# How a nanobody's loops meet an archaeal HNH endonuclease

Target, HNH endonuclease (archaeal; possibly one domain of it): MSISLKQLEKAIKKSYCRESCHYKFLWDDKSLPDSAGHCRVVSLIVNDYFGGDILYSNVKGNPKWDHYWNRLDNGKEVDFTMDQFPKNVKFVKFKIISRKDVLSSKRTQKGYRILKKRLFKIL
Starting binder, a nanobody numbered sequentially along the chain: QVQLQESGGGLVQAGGSLRLSCKASGIIIELYEITWYRQAPGKERELVALISPNYPDYTVDSVKGRFTISRDNVQNTVYLEMNNLKPEDTAVYYCNAEDDETDEDYWGQGTQVTVSS

The two are predicted to dock like this:
């Protein structure tokens, strides 16, 4: 299936819900974008369509505040959930993380299944 | 059996302070995501603050600098210290405990906070 990154991002934005959010309290904060709490699940979906690496980091000085995004085989970084962070955010050096490790959490497995199902209905 | 009991609510003048407690039994509170929500009459429940083993302590913008969340692991209790209270803080305050592995959550019965002008 040939889909552009822009088309995928638009479809993902229409698919967010509370049940796909990793931290439900982030969804319940109306000042945050719908993407907040979705970085794990979105990284898996981008990897499904475009391959490449899943990248992992945390906010500098805040080791509990982690982030997941993608790097495609051509070296392009893709981050559809960056808007959840303040504009001046800084991250420590990223690591490459496997799909298995991202999916090791039942919360991530559930959110991934839910968002994929909703995405399929849109695409 | 898991139980959460909120306490520390009451009537207070604007500018005053209260400390809410969420005491847990049946769980080790340190291992849970503990969230304070509040609900005013006729309004939807809204997030106030959280403390978690897996996410930074957080307070929403409307209470930032006035409310502080903390945990006492020995007493198995989470606190919400509320300072410089305003009439818009009037609500029933609930604590919620969620296990990030099982996605099960527990709610307290709530404690009323009323701030008079």
């Amino acid at each position: 299936m040939s889909i552009s990154l822009k088309q995928l991002e638009k479809a993902i934005k229409k698919s967010y819900c509370r049940e796909s959010c990793h931290y439900k309290f982030l969804w319940d904060d109306k000042s945050l974008p719908d993407s907040a709490g979705h970085c794990r699940v979105v990284s898996l979906i981008v990897n499904d369509y475009f391959g490449g690496d899943i990248l992992y980091s945390n906010v500098k000085g805040n080791p509990k505040w982690d982030h997941y995004w993608n790097r495609l085989d051509n070296g392009k970084e893709v981050d559809f959930t960056m808007d959840q962070f303040p504009k001046n955010v800084k991250f420590v050096k990223f690591k490459i993380i496997s799909r298995k490790d991202v999916l090791s959490s039942k919360r991530t497995q559930k959110g991934y299944r839910i968002l994929k199902k909703r995405l399929f209905k849109i695409l | 059996q898991v139980q959460l009991q909120e306490s520390g609510g009451g009537l207070v003048q604007a500018g005053g302070s209260l400390r809410l407690s969420c005491k847990a039994s049946g769980i080790i509170i340190e291992l849970y995501e503990i969230t304070w929500y509040r609900q005013a009459p006729g309004k939807e429940r809204e997030l106030v603050a959280l403390i978690s083993p897996n996410y930074p302590d957080y307070t929403v913008d409307s209470v930032k600098g006035r409310f502080t969340i903390s945990r006492d692991n020995v007493q198995n209790t989470v606190y919400l210290e509320m300072n410089n209270l305003k009439p818009e803080d009037t609500a029933v305050y609930y604590c919620n405990a969620e296990d990030d592995e099982t996605d099960e959550d527990y709610w307290g019965q709530g404690t009323q906070v009323t701030v008079s002008s």

Every structure and every effect on binding here is computed, not measured: the calls rest on how a structure prediction model rated the interface.

## The CDR2 tip

The first mutation is Pro56 to Thr. Pro56 sits in the binder's CDR2 loop, where it rests against target residues Asn62, Lys64 and Trp65. This mutant ranks worse than the starting design, which therefore remains the reference. The model doesn't place Thr56 reliably, so there are no new contacts to read. One plausible reason is that threonine, smaller in its ring-free shape and more polar, covers Trp65 less well than proline does.

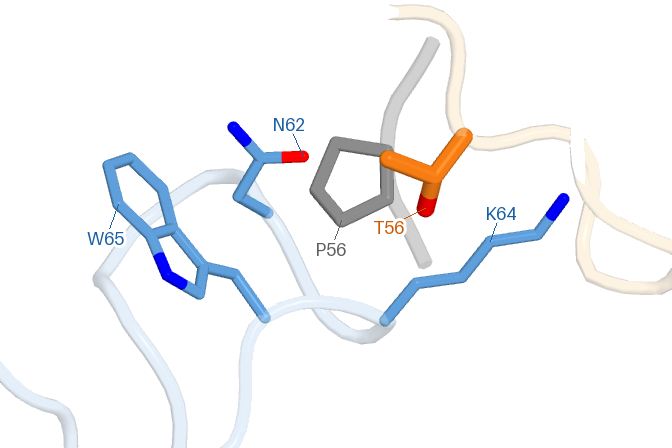
Pro56 to Thr in close-up, laid onto the earlier design's pose, with the old side chain gray, the new one orange and target residues Asn62, Lys64 and Trp65 blue. These views use one predicted model apiece and draw its polar contacts as dashes; the discussion ignores those that don't recur across predictions.

Two positions earlier in the same loop, the next mutation is Asn54 to Ser. In the reference, the backbone of Asn54 hydrogen-bonds to target Tyr23. Predicted affinity falls, and the mutation is dropped. Ser54 has no dependable placement either. Since the listed contact belongs to the backbone, which both residues have, the contacts don't explain the loss.

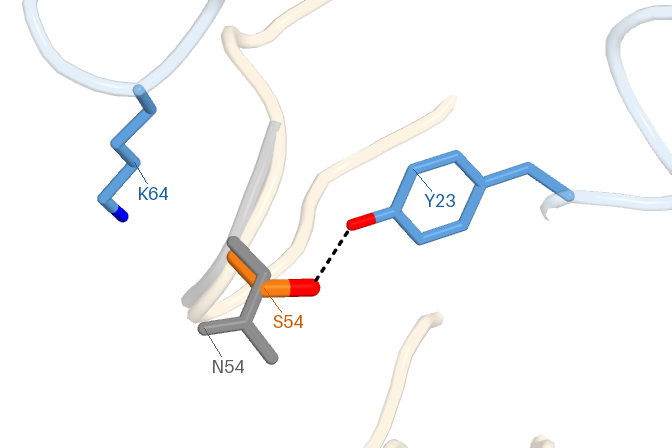
Asn54 to Ser in close-up, with target residues Tyr23 and Lys64.

## CDR1

Glu33 is the CDR1 residue that touches the target: it packs against Tyr23 and forms a salt bridge with Arg107. Here it becomes Val. The mutation is predicted to be harmful, and the reference stands. Val33 can't be placed with confidence, but valine carries no charge, so it can't replace the salt bridge to Arg107. That is the likeliest cost.

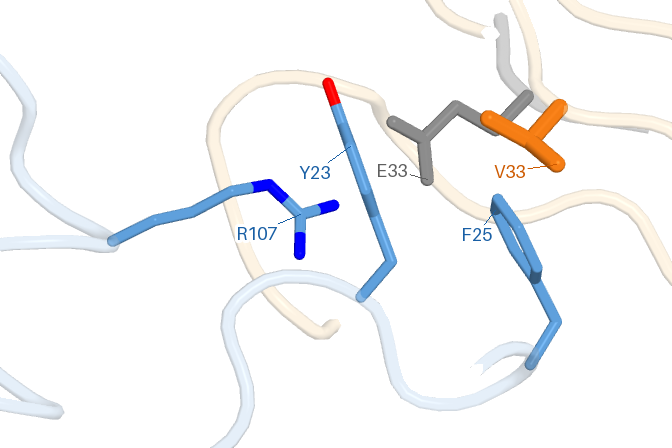
Glu33 to Val in close-up, with target residues Tyr23, Phe25 and Arg107.

## Back to the CDR2 tip

Position 56 comes up again, this time as Pro56 to Gln. The proline being replaced still lies on target Asn62, Lys64 and Trp65. Glutamine is longer, flexible and polar. It is predicted to diminish binding, so Pro56 stays. Once more the new side chain has no trustworthy pose. As with threonine, a more polar residue may simply be a poorer partner for the Trp65 surface.

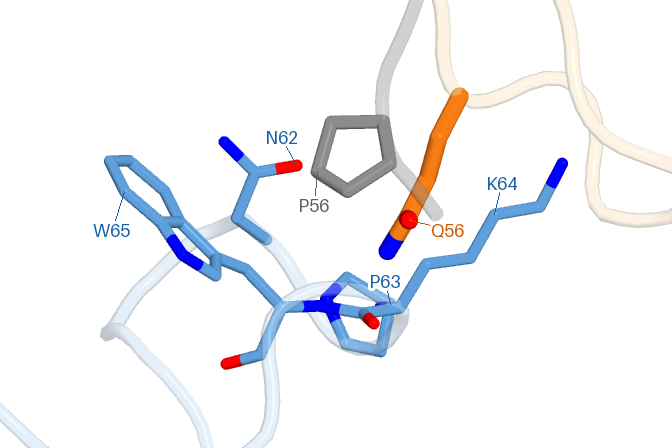
Pro56 to Gln in close-up, laid onto the earlier design's pose, with target residues Asn62, Pro63, Lys64 and Trp65.

## The CDR3 loop

Asp100 lies in CDR3 and makes only marginal contact with target Arg107. The mutation to Glu keeps the negative charge and lengthens the side chain. Predicted affinity rises, and this mutant becomes the new reference. Glu100 now hydrogen-bonds to target His22 and packs against Arg107. The extra length probably lets the acid reach partners that aspartate couldn't.

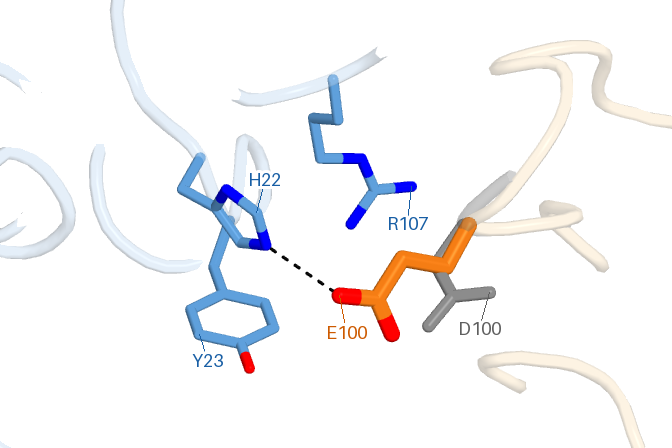
Asp100 to Glu in close-up, with target residues His22, Tyr23 and Arg107.

Its neighbor Glu101 has only a faint contact with target Lys106. The next mutation, Glu101 to Lys, reverses its charge. This is predicted to be helpful, and Lys101 is carried forward. The contacts don't say why: Lys101 touches Lys106 as lightly as Glu101 did, and binder Asp103 loses its salt bridge with target Lys24. Placing a lysine near another lysine isn't an obvious gain, so this one is best left unexplained.

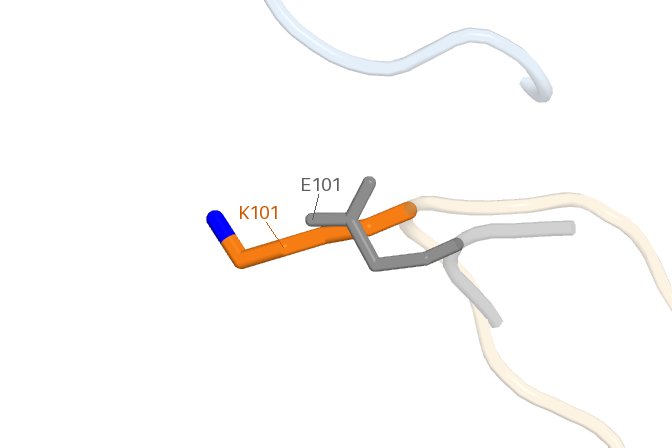
Glu101 to Lys in close-up, with no target residue close enough to be drawn.

The same position is then changed from Lys101 to Trp, trading a residue that scarcely meets Lys106 for a large aromatic one. The mutant ranks worse than the reference, so Lys101 stays. Yet Trp101 makes more contact, not less: it packs on target Ser104 and Ser105, and its backbone hydrogen-bonds to the backbone of Lys106. Small polar serines may offer little to a big aromatic ring, but the contact list alone wouldn't have foretold this result.

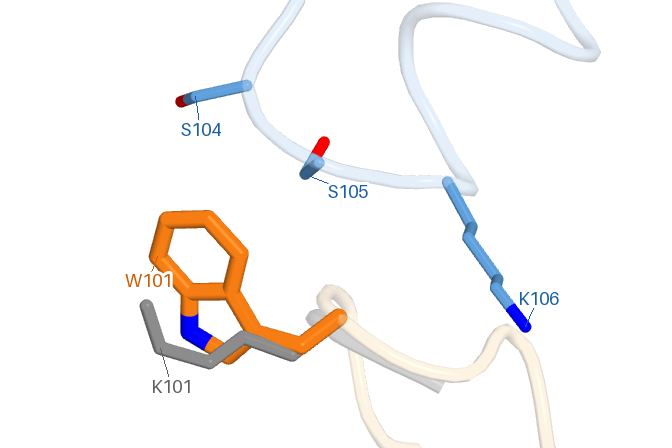
Lys101 to Trp in close-up, with target residues Ser104, Ser105 and Lys106.

## CDR2 and CDR3 together

The next mutant carries two mutations, Pro56 to Trp and Asp103 to Glu. Pro56 packs on target Asn62, Lys64 and Trp65. Asp103, in CDR3, packs on Arg107 and forms salt bridges with Arg107 and Lys110. The pair ranks far worse, and neither mutation is kept. With neither new side chain placed reliably, the blame can't be divided. Tryptophan's bulk may not fit where proline sat, but that is only a guess.

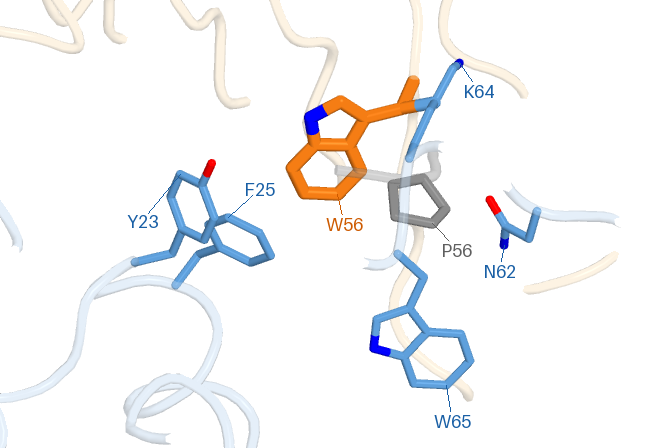
Pro56 to Trp in close-up, with target residues Tyr23, Phe25, Asn62, Lys64 and Trp65.

Another double mutant combines Tyr55 to Asp with Asp103 to Trp. Tyr55 is a CDR2 residue with broad contacts, packing on target Tyr23, Phe25, Leu26 and Trp65, while Asp103 has the salt bridges just described. Predicted affinity falls sharply, and the reference is unchanged. Neither replacement has a dependable pose, and the two effects can't be separated. Still, a small charged aspartate would be expected to suit that largely aromatic and greasy patch poorly.

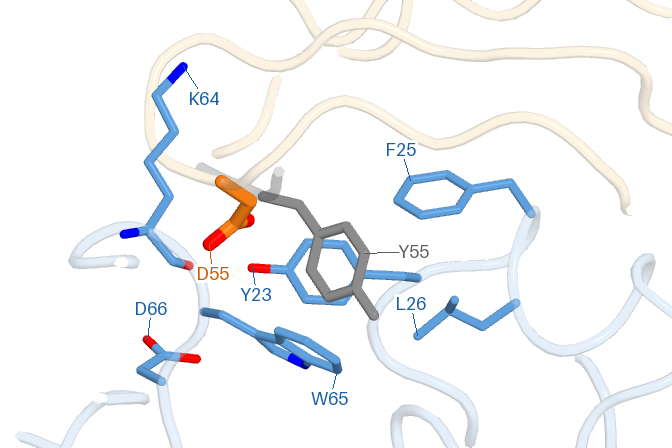
Tyr55 to Asp in close-up, laid onto the earlier design's pose, with target residues Tyr23, Phe25, Leu26, Lys64, Trp65 and Asp66.

Asp103 is now changed alone, to Gly, which puts its packing on Arg107 and its salt bridges with Arg107 and Lys110 at stake. The mutation is predicted to diminish binding, and Asp103 stays. Gly103 only grazes Arg107. Binder Glu98 picks up a salt bridge with target Lys24, apparently without making up the difference. Glycine has no side chain to offer, so both charge and packing are lost.

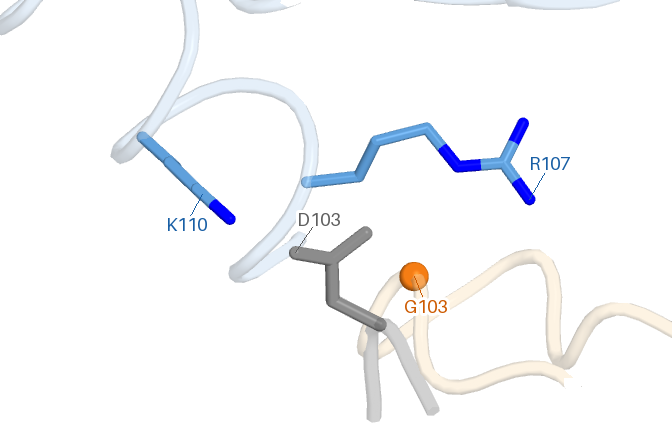
Asp103 to Gly in close-up, with target residues Arg107 and Lys110.

Tyr55 also gets a mutation of its own, to Ile. The tyrosine spans target Tyr23, Phe25, Leu26 and Trp65. This mutant ranks worse, and Tyr55 is retained. Ile55 still packs on Tyr23 and Phe25 but no longer on Leu26 or Trp65. Nearby, Tyr58 gains packing on Phe25 and Glu100 a hydrogen bond to Tyr23, while Tyr37 loses packing on Asp28, Asn54 its backbone hydrogen bond to Tyr23, and Pro56 its packing on Asn62. Isoleucine is greasy but smaller and not aromatic, which probably explains the reduced coverage.

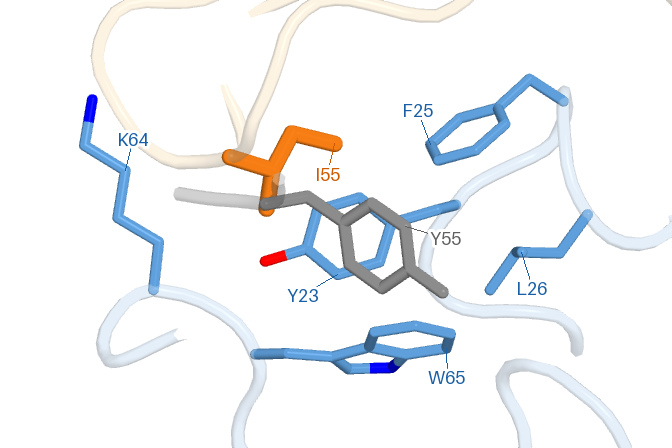
Tyr55 to Ile in close-up, with target residues Tyr23, Phe25, Leu26, Lys64 and Trp65.

Next comes a pair, Leu50 to Phe in CDR2 and Asp103 to Leu in CDR3. Leu50 packs on target Phe25; Asp103 packs on Arg107 and is salt-bridged to Arg107 and Lys110. The pair is predicted to boost binding, and both mutations enter the new reference. Phe50 still packs on Phe25, and Leu103 still packs on Arg107, though without the salt bridges. Elsewhere, the backbone of Pro53 gains a hydrogen bond to Lys64 and Tyr58 gains packing on Phe25, while Glu100 loses its hydrogen bond to His22. An aromatic ring against Phe25 is a sensible source of gain, but this mutant alone can't show which mutation matters.

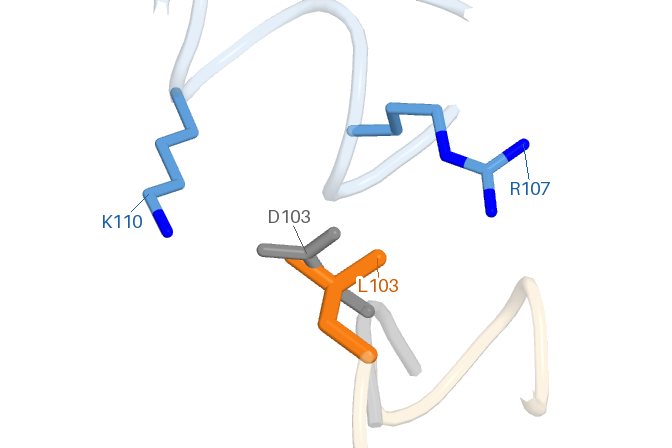
Asp103 to Leu in close-up, with target residues Arg107 and Lys110.

## The CDR2 strand and loop

Ser52 contacts the target through its backbone, which hydrogen-bonds to Lys64. The mutation is Ser52 to Pro. This mutant ranks far worse, and serine is kept. Pro52 has no reliable placement. Because proline restricts the backbone and lacks the usual backbone N–H, it may well disturb a stretch that works through its backbone.

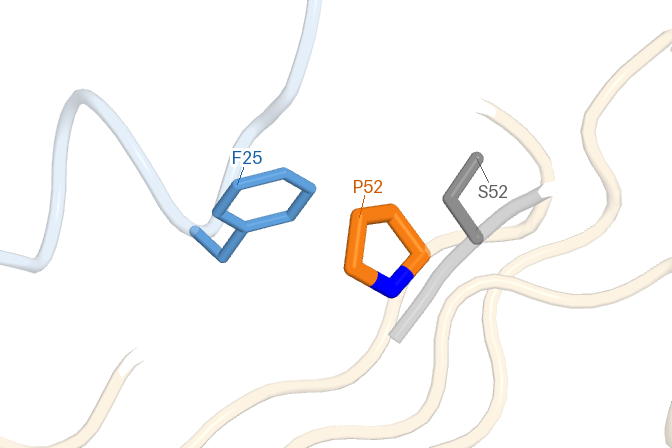
Ser52 to Pro in close-up, with target residue Phe25.

Asn54 to Ser now returns, tested in the updated reference, where the backbone of Asn54 again hydrogen-bonds to target Tyr23. It is again predicted to be harmful, and asparagine stays. This time Ser54 is placed, and it keeps that same backbone hydrogen bond. The contacts therefore leave the preference for asparagine unexplained.

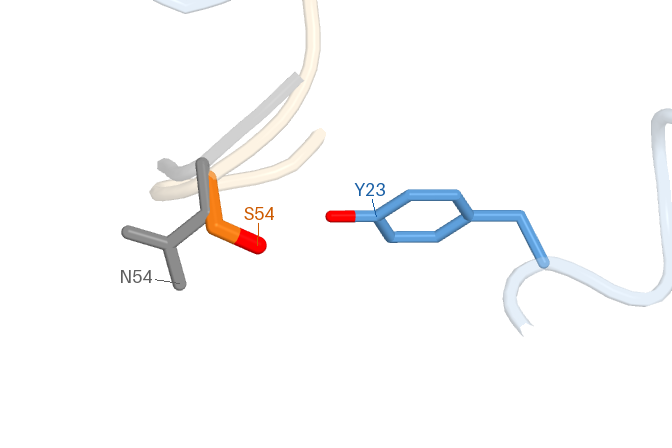
Asn54 to Ser in close-up, with target residue Tyr23.

Phe50 to Leu undoes one half of the earlier pair while leaving Leu103 in place. Phe50 packs on target Phe25. Predicted affinity falls, so Phe50 remains. Leu50 also packs on Phe25. Glu33 shifts its packing from Tyr23 to Phe25, Glu98 gains a salt bridge with Lys24, and the backbone hydrogen bond from Pro53 to Lys64 disappears. With Leu103 present, then, phenylalanine is favored at position 50, probably because two aromatic rings pair well.

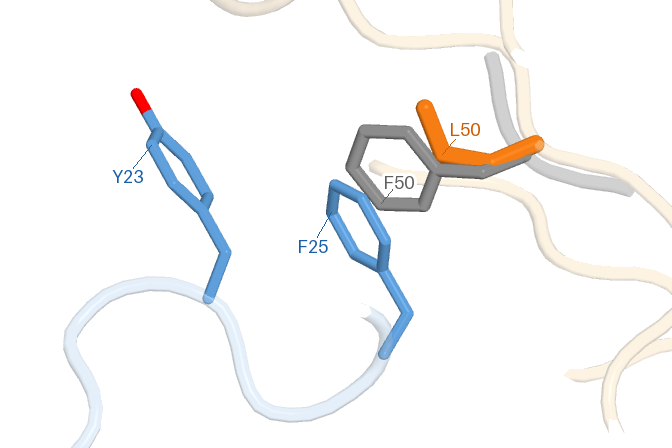
Phe50 to Leu in close-up, with target residues Tyr23 and Phe25.

Tyr58, near the end of CDR2, packs on target Phe25 and Asp29 and hydrogen-bonds to Asp29. It is mutated to Arg. The mutant ranks better and becomes the reference. Arg58 forms a salt bridge with Asp29, hydrogen-bonds to Ser31 and packs on Leu32. Glu33 also gains packing on Phe25, although Pro53 loses its backbone hydrogen bond to Lys64. A positive charge facing Asp29 is the most natural explanation.

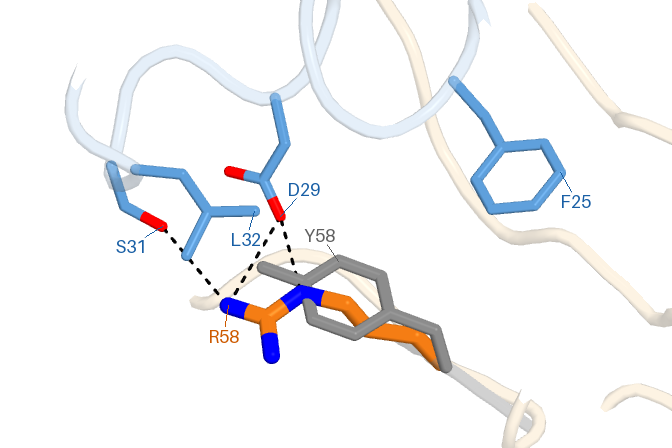
Tyr58 to Arg in close-up, with target residues Phe25, Asp29, Ser31 and Leu32.

One more double mutant joins Phe50 to Leu with Pro53 to Gly. Phe50 packs on target Phe25, while Pro53 barely meets Lys64. Together they are predicted to be strongly harmful, and both are rejected. Neither new residue is placed with confidence. Losing the aromatic ring at position 50 fits the earlier result, but the share due to Gly53 is unknown; glycine may loosen the loop.

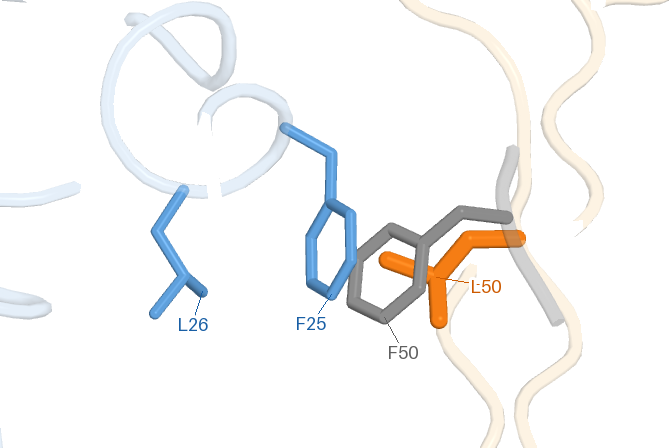
Phe50 to Leu in close-up, with target residues Phe25 and Leu26.

## The best design

The overall best is the mutant that added Arg58. Relative to the start it carries Leu50 to Phe, Tyr58 to Arg, Asp100 to Glu, Glu101 to Lys and Asp103 to Leu. It ranks far better than the starting design, and its modelled interface is confident.

Final binder: QVQLQESGGGLVQAGGSLRLSCKASGIIIELYEITWYRQAPGKERELVAFISPNYPDRTVDSVKGRFTISRDNVQNTVYLEMNNLKPEDTAVYYCNAEDEKTLEDYWGQGTQVTVSS

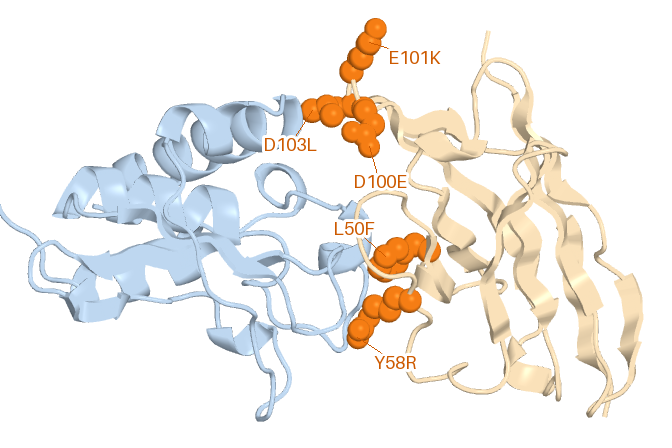
The whole final complex, with the target pale blue, the binder pale orange and the side chains that differ from the start shown as orange spheres.

## What this target wants from a binder

The predictions favor a CDR2 that covers the target's aromatic patch. Position 55 wants a broad aromatic: tyrosine reaches Tyr23, Phe25, Leu26 and Trp65, and isoleucine falls short. Position 50 favors phenylalanine over leucine against Phe25, at least with Leu103 present. Position 56 favors proline beside Lys64 and Trp65; threonine and glutamine each rank worse, and tryptophan fails in a pair.

Charge matters around that patch. Position 58 favors arginine, which can meet Asp29, and position 33 favors glutamate, which can meet Arg107. Valine there is best avoided.

Backbone contacts deserve protection too. Proline at position 52 is a poor choice, and asparagine at 54 outranks serine in both settings tested, for reasons the contacts don't reveal.

In CDR3, glutamate is favored over aspartate at position 100, and lysine over glutamate or tryptophan at 101, though the benefit of lysine is unexplained. At 103, glycine is worse than aspartate, so some side chain seems useful. Leucine does well there alongside Phe50, but its own contribution was never isolated.